Trial notes on a designed minibinder for a tetrahydropterin synthase

The target is 6-carboxy-5,6,7,8-tetrahydropterin synthase from an unclassified gammaproteobacterium, and the chain used here may be one domain of it. Enzymes of this family help make queuosine, a modified base found in tRNA. The binder is a minibinder of 71 residues. Every effect in these notes comes from comparing interface scores given by a structure prediction model, so structures and outcomes alike are computed, not measured.

Target sequence: MKTFQVIKTFGAERGFSCAFRQWRADSDCKYIHGYSLGFRFTLEASELDNKSWVYDFGGFGVIQEWIKNHFDHTLVIAKDDPKLKELQKLGDELGLAKIISMDEVGCEKFAELTHDFSSNFIEEQTNQRVKLISVEVFEHGANSAVFKSI

Starting binder sequence: DDDGNLLYSAKSKPDEDGKYIYLFATPNPEADDGSLSYLVAFFEGTSFLKMRRIKDEEEFLKLVKEVEASR

Folding the sequences together gives this model.
Amino acid sequence: MKTFQVIKTFGAERGFSCAFRQWRADSDCKYIHGYSLGFRFTLEASELDNKSWVYDFGGFGVIQEWIKNHFDHTLVIAKDDPKLKELQKLGDELGLAKIISMDEVGCEKFAELTHDFSSNFIEEQTNQRVKLISVEVFEHGANSAVFKSI
Amino acid sequence: DDDGNLLYSAKSKPDEDGKYIYLFATPNPEADDGSLSYLVAFFEGTSFLKMRRIKDEEEFLKLVKEVEASR
Repeated sequence: MKTFQVIKTFGAERGFSCAFRQWRADSDCKYIHGYSLGFRFTLEASELDNKSWVYDFGGFGVIQEWIKNHFDHTLVIAKDDPKLKELQKLGDELGLAKIISMDEVGCEKFAELTHDFSSNFIEEQTNQRVKLISVEVFEHGANSAVFKSI
Repeated sequence: DDDGNLLYSAKSKPDEDGKYIYLFATPNPEADDGSLSYLVAFFEGTSFLKMRRIKDEEEFLKLVKEVEASR
């Protein structure tokens, strides 16, 4: 059985400016640092639509909005960060940061979270014809993490 | 630079368990006639729970009124 794959990329030029730290790291990653995150989606179908497409790339608006709501101009903090309460004051008391707490931080987990939402959206929109094979999240062009569905 | 039209979105206020919904109206990429997809996505915190298509605009607008009234 043959399949077709297409790739959609939201590159760093989209400006999804996200800051976070891995508080457990022995490296400089323990300090808050920021990236313009990139997102790459690999979609697959065994049947094309009536325009001979896997998926209309104009159909990513909802996914882009979800990304903006979670990562754009956002400080992401692990829920178990020992400085969580102090860091939350940057948003709650000082109005200096948009804060989101997550169970875990890092490109691997961001890829998984993005895949979870995006795969359900794509499957719902296409009546299961199109599958989201993977999401790749890029830090600053040189490093990325991929979450694949099995 | 946007890769698609998001015609409407709204987010409900989280309940006491941190659960909320997102409502979306967006062009249906599989339709030939320019029809819209109306969607509700269910969340708990940052966790996505499930998504459901709303079959017609009247039902979607009813949910919109409920979400906007709860703010």

The site on the target is built mainly from two helical stretches, one running from F60 to H70 and the other from D116 to T126. They offer greasy and aromatic side chains, among them V62, W66, F117 and F121, alongside polar and acidic ones such as Q64, E65, E124 and Q125. Around them lie K8 and R14, the loop from D49 to G58, the strand residues I100 to M102, and R129. In the starting model, the binder lays strands 2, 3 and 4 over the helices, with F24, L39, F43, F48 and M51 on the greasy patch. Its acidic first residues lie near K8 and R14, and its loop from P29 to D32 reaches Y55, N50, K51 and R129.

Trial 1 makes the substitution R53H in the binder's strand 4. R53 packs on the target's E124, and hydrogen bonds to it through both its backbone and its side chain. The histidine version scores below the template, which keeps R53. H53 still packs on E124 and keeps the backbone hydrogen bond, but the side chain's own bond is gone. A likely reason is that histidine is shorter and carries less positive charge beside an acidic residue.

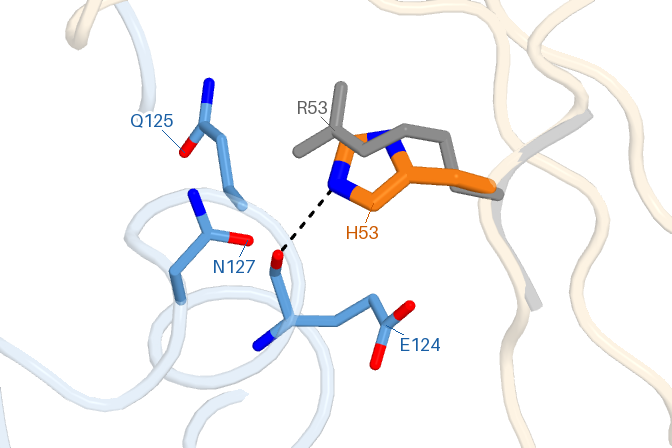
Close-up of R53H, with the old side chain gray, the new one orange, and the target's E124, Q125 and N127 blue. Throughout, dashed lines are the polar contacts of just the one model drawn; the text counts only contacts that most of the models share.

Trial 2 tests F48H, also in strand 4, where F48 packs on the target's D116, F117 and N120. The substitution comes out behind in the prediction, and F48 stays. H48 gains a hydrogen bond to D116 and still packs on D116 and N120, but it no longer packs on F117. The gain in polar contact probably does not repay the lost greasy contact.

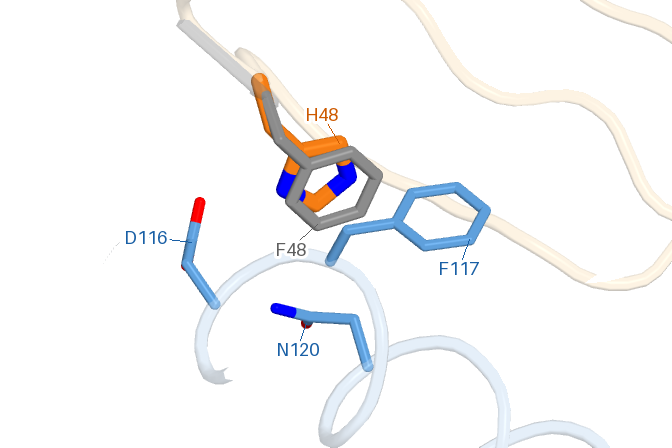
Close-up of F48H, with the target's D116, F117 and N120 drawn.

Trial 3 places a side chain where there was none: G4I, in the binder's first loop. G4 only grazes the target's G58 and G61. By the model, the isoleucine version is more likely to bind, and I4 is carried forward in the template. I4 packs on the target's F10 and F60, while the neighboring L6 adds contact with V62. In exchange, D3 gives up its salt bridges with K8 and R14. Greasy contact with two phenylalanines is the probable benefit.

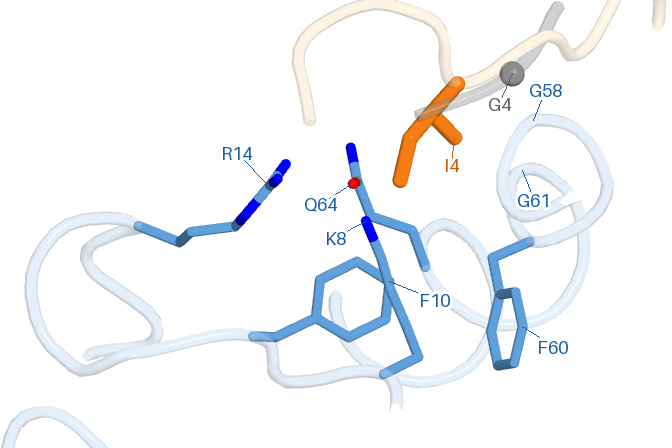
Close-up of G4I, with the target's K8, F10, R14, G58, F60, G61 and Q64 drawn.

Trial 4 is K50S in strand 4. K50 has no lasting contact with the target. The score hardly moves, and the template keeps K50. S50 does not reach the target either, and the one recorded change is that the binder's T26 stops packing on F121. Little effect is what one would expect from a side chain that takes no part in the interface.

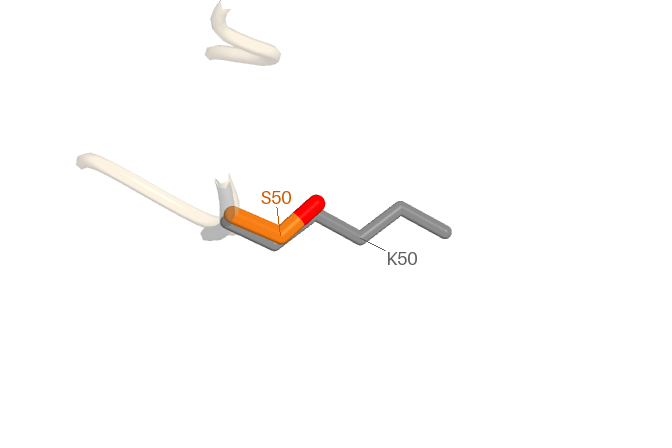
Close-up of K50S, where no target residue is close enough to be drawn.

Trial 5 turns to strand 3 with L39E. L39 packs on the target's F121. The glutamate version is inferior by the score, so L39 remains. E39 leaves F121 and lies against E124, another acid. Trading a greasy contact for two like charges side by side is a plausible cause.

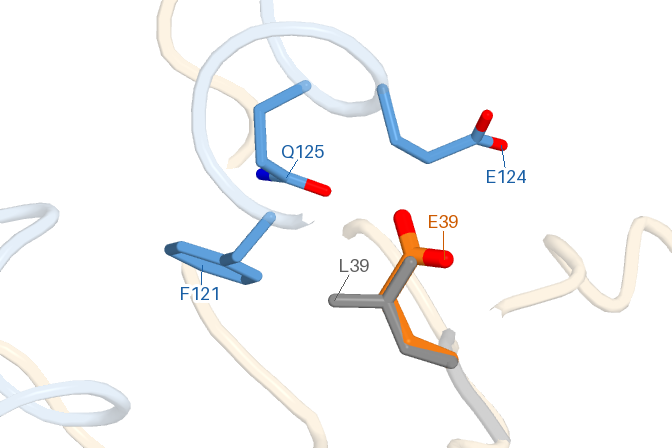
Close-up of L39E, with the target's F121, E124 and Q125 drawn.

Trial 6 returns to strand 4 with R53E. In the current template, R53 packs on the target's E124, and its side chain hydrogen bonds to the backbone of both E124 and Q125. This substitution, too, scores below the template, and the arginine stays. E53 keeps only the backbone hydrogen bond to E124 and sets a negative charge near that residue's own, which probably counts against it.

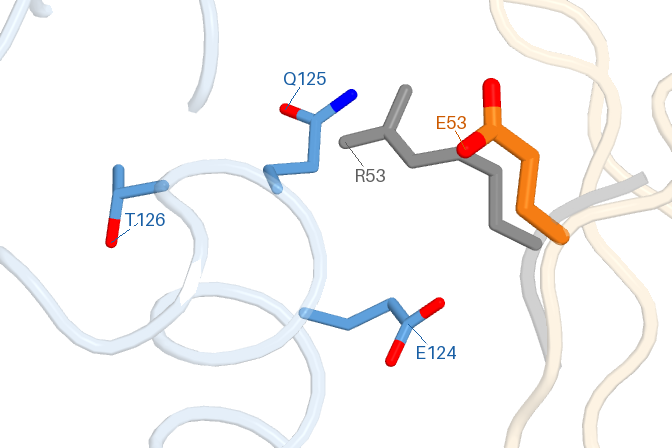
Close-up of R53E, with the target's E124, Q125 and T126 drawn.

Trial 7 tries L39F, a larger greasy side chain at the position that packs on F121. By the model, it is less likely to bind than the template, which keeps L39. F39 still packs on F121 and adds E124 and Q125, so lost contact at this position is not the explanation. Elsewhere, P29 loses Y55 and S37 loses its hydrogen bond to Q125. The bulkier ring may simply suit this spot less well.

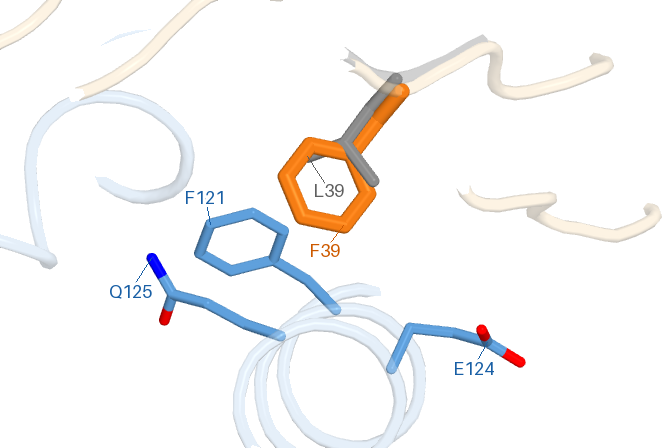
Close-up of L39F, with the target's F121, E124 and Q125 drawn.

Trial 8 is D1N, at the very start of the binder. D1 forms a salt bridge with the target's K8. The result is level with the template, and D1 is kept. N1 has no charge and makes no lasting contact, but the binder's D2 now forms a salt bridge with R14, which may make up for the loss.

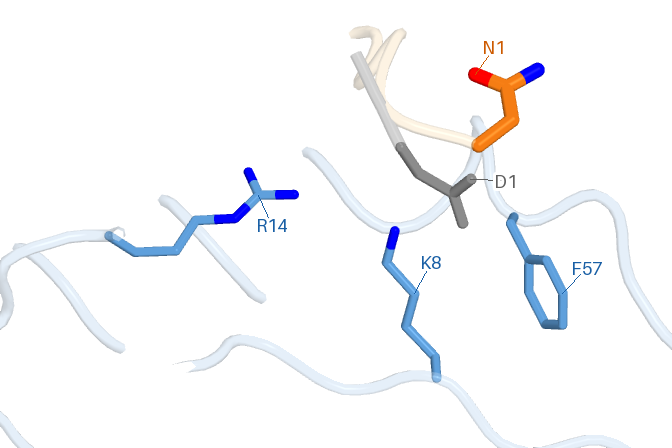
Close-up of D1N, with the target's K8, R14 and F57 drawn.

Trial 9 substitutes D32H in the loop between strands 2 and 3. D32 hydrogen bonds to the target's N50 and forms a salt bridge with K51. The prediction shows no real difference, and the template is unchanged. H32 keeps the bond to N50 and packs on it, but gives up K51. D3 regains its salt bridges with K8 and R14 while I4 loses F10 and F60, so the contacts shift in both directions.

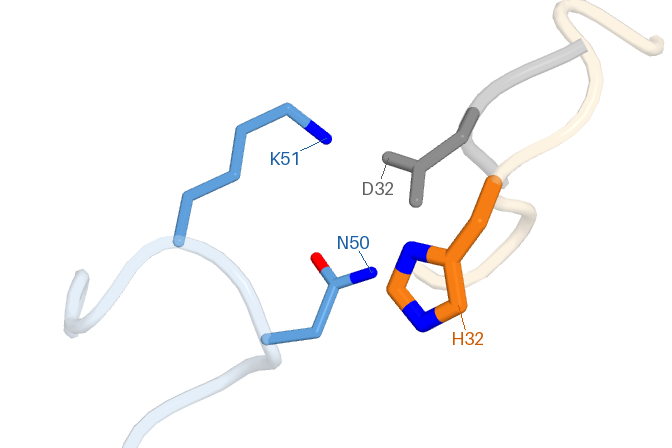
Close-up of D32H, with the target's N50 and K51 drawn.

Trial 10 combines D32N + F48R + R52A. D32 holds N50 and K51, F48 packs on D116, F117 and N120, and R52 only skims E124. Together they come out behind in the prediction, and none is kept. N32 keeps its bond to N50 but not the salt bridge, and A52 still skims E124. R48 forms a salt bridge with D116 and packs on N120, but loses F117, as H48 did. That loss may matter, though this trial cannot separate the three.

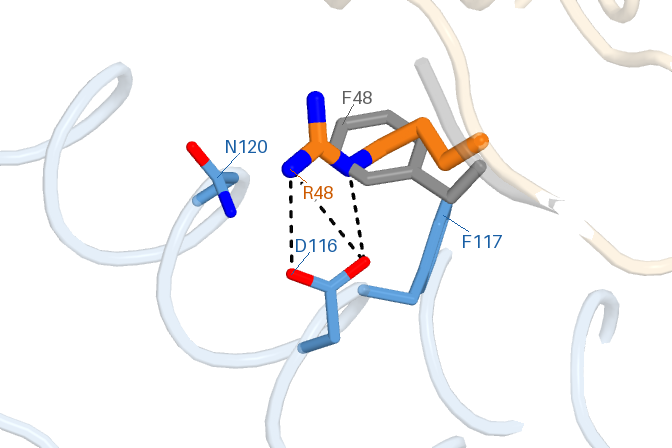
Close-up of F48R, with the target's D116, F117 and N120 drawn.

Trial 11 is E30Q, in the same loop as D32. E30 packs on the target's T126 and forms a salt bridge with R129. The score stays about where it was, and the template keeps E30. Q30 still packs on T126 but, being uncharged, has no salt bridge. By the model, that charge pair seems to add little.

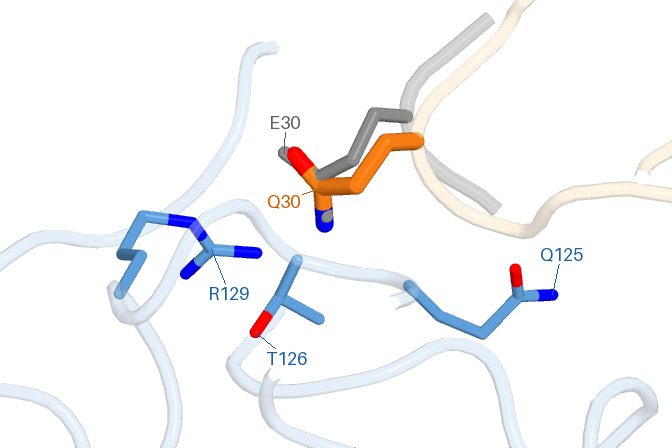
Close-up of E30Q, with the target's Q125, T126 and R129 drawn.

Trial 12 substitutes D32L, which removes both the charge and the polarity that D32 offers to N50 and K51. The outcome is again a near tie, and D32 stays. L32 merely packs on N50. With histidine and leucine both roughly neutral here, the salt bridge with K51 looks dispensable in the prediction.

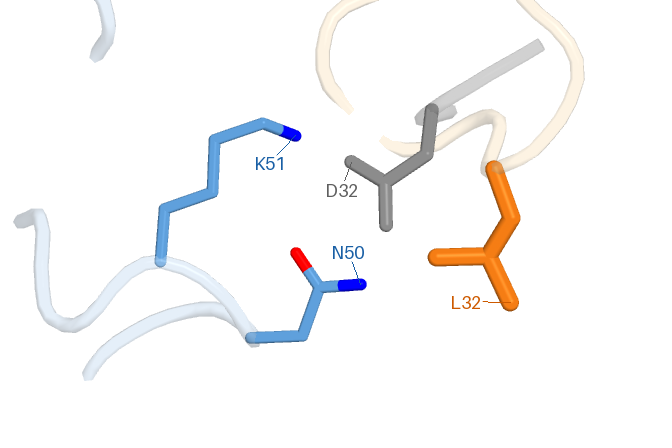
Close-up of D32L, with the target's N50 and K51 drawn.

Trial 13 joins P29L + D32K + F48N. P29 packs on the target's Y55 and Q125, D32 pairs with N50 and K51, and F48 covers D116, F117 and N120. The combination scores far below the template and is dropped. L29 keeps Y55 and Q125 and adds D56, while K32 packs on N50. N48 is left with one hydrogen bond to N120, and T26 loses V62 and F121. The lost greasy contact around F117 may contribute, but the blame cannot be divided.

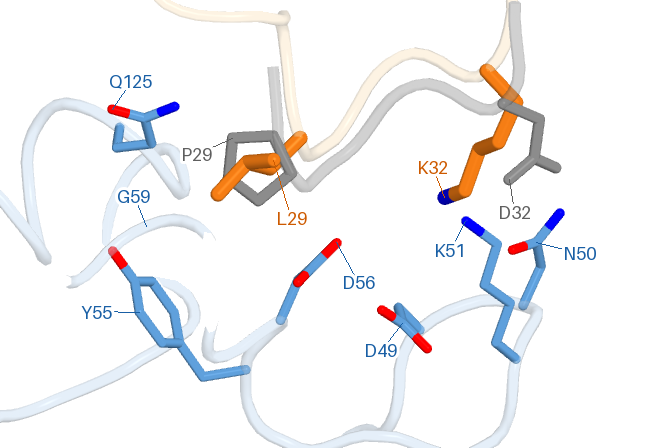
Close-up of P29L and D32K, with the target's D49, N50, K51, Y55, D56, G59 and Q125 drawn.

Trial 14 joins L6Q + D32E + L39F. L6 packs on the target's G61, V62 and E65, D32 reaches N50 and K51, and L39 sits on F121. The set is inferior by the score, and the template stands. Q6 has no lasting contact, E32 keeps N50 but not the salt bridge, and F39 again spreads over F121, E124 and Q125. L39F also fell behind on its own, so the other two cannot be judged from this result.

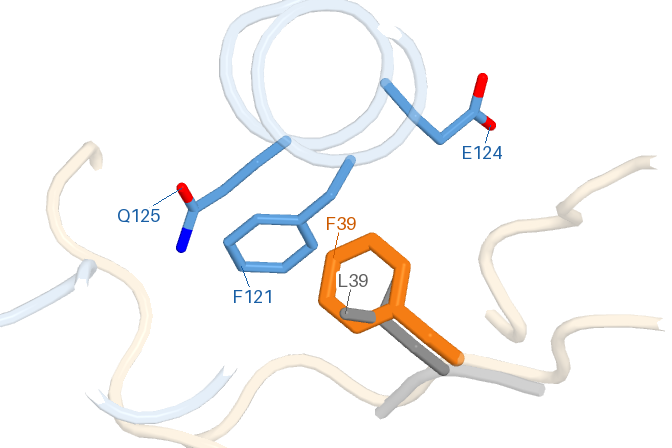
Close-up of L39F, with the target's F121, E124 and Q125 drawn.

Trial 15 is N28D, in the loop after strand 2, where N28 just brushes the target's Q125. The aspartate version comes out ahead in the prediction, and D28 joins I4 in the template. D28 brushes Q125 much as before. L39 now packs on Q125 as well, but R53 loses its side chain's hydrogen bonds and E30 comes near the like-charged D49. The contacts do not explain the gain.

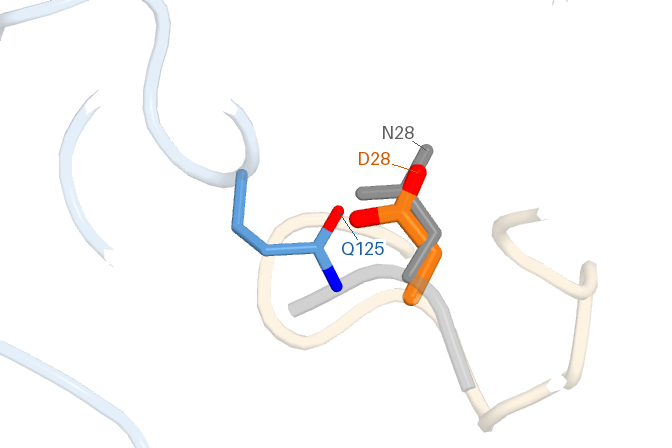
Close-up of N28D, with the target's Q125 drawn.

Trial 16 combines L23V + L39A + F43Y. L23, in strand 2, has no lasting target contact; L39 packs on F121 and Q125; F43, in strand 3, packs on W66 and F117. By the model, the trio is far less likely to bind, and the template keeps all three originals. V23 is as remote as L23, and A39 is too small to hold any lasting contact. Y43 stays on F117 but swaps its packing on W66 for a hydrogen bond. The trial does not show which change costs most.

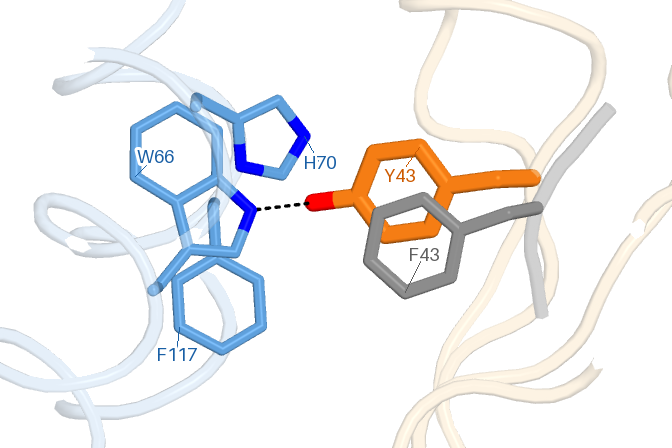
Close-up of F43Y, with the target's W66, H70 and F117 drawn.

Trial 17 makes F43Y alone, with F43 again packed on W66 and F117. It scores far below the template, which keeps F43. Y43 makes the same exchange at W66, and Y22 loses its hydrogen bond to N69. Adding a polar group between aromatic neighbors is the probable fault, and it may account for much of the previous drop.

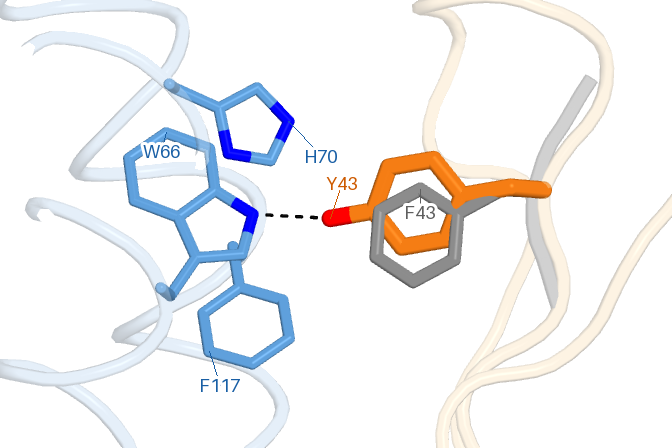
Close-up of F43Y, with the target's W66, H70 and F117 drawn.

Trial 18 joins D3E + F24Y + T46S. D3 lies lightly against the target's K8, F57 and G58; F24, in strand 2, packs on V62 and F117; T46, in the loop before strand 4, hydrogen bonds to the backbone of S101. The combination is superior by the score, and all three substitutions enter the template. E3 still grazes F57 and G58, Y24 keeps V62 but not F117, and S46 keeps its bond to S101 while its backbone gains one to H70. Since several other contacts thin out, the gain is not well explained, and no single change can claim it.

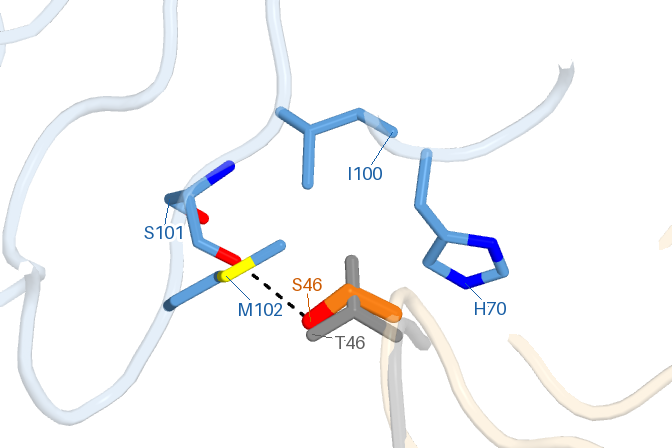
Close-up of T46S, with the target's H70, I100, S101 and M102 drawn.

The best design overall is therefore the last template, which carries D3E, G4I, F24Y, N28D and T46S. It scores far above the starting design, and its interface is predicted with confidence.

Final binder sequence: DDEINLLYSAKSKPDEDGKYIYLYATPDPEADDGSLSYLVAFFEGSSFLKMRRIKDEEEFLKLVKEVEASR

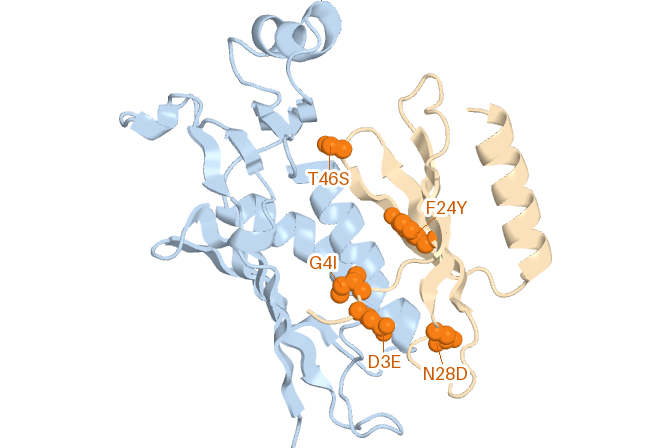
The whole final complex, with the target pale blue, the binder pale orange, and the side chains that differ from the start shown as orange spheres.

The predictions favor a binder that meets this target's aromatic patch with greasy side chains of the right size. Position 43 calls for phenylalanine against W66 and F117, since even tyrosine costs a great deal. Position 48 also favors phenylalanine: histidine loses alone, arginine and asparagine lose in company, and all three give up F117. Position 39 favors leucine on F121. Glutamate and phenylalanine both lose there, and alanine was tried only within a losing set. Position 53, beside the acidic E124, favors arginine over histidine or glutamate. Position 4 gains from isoleucine near F60.

The rim is more forgiving. Positions 1, 30 and 32 can lose their charge at little predicted cost, and position 50, which does not touch the target, tolerates serine. Aspartate at position 28 helps for reasons the contacts do not show, while the changes at 3, 24 and 46 are supported only as a group. The things to avoid are polar or charged groups in place of F43, F48 or L39, and added negative charge next to E124.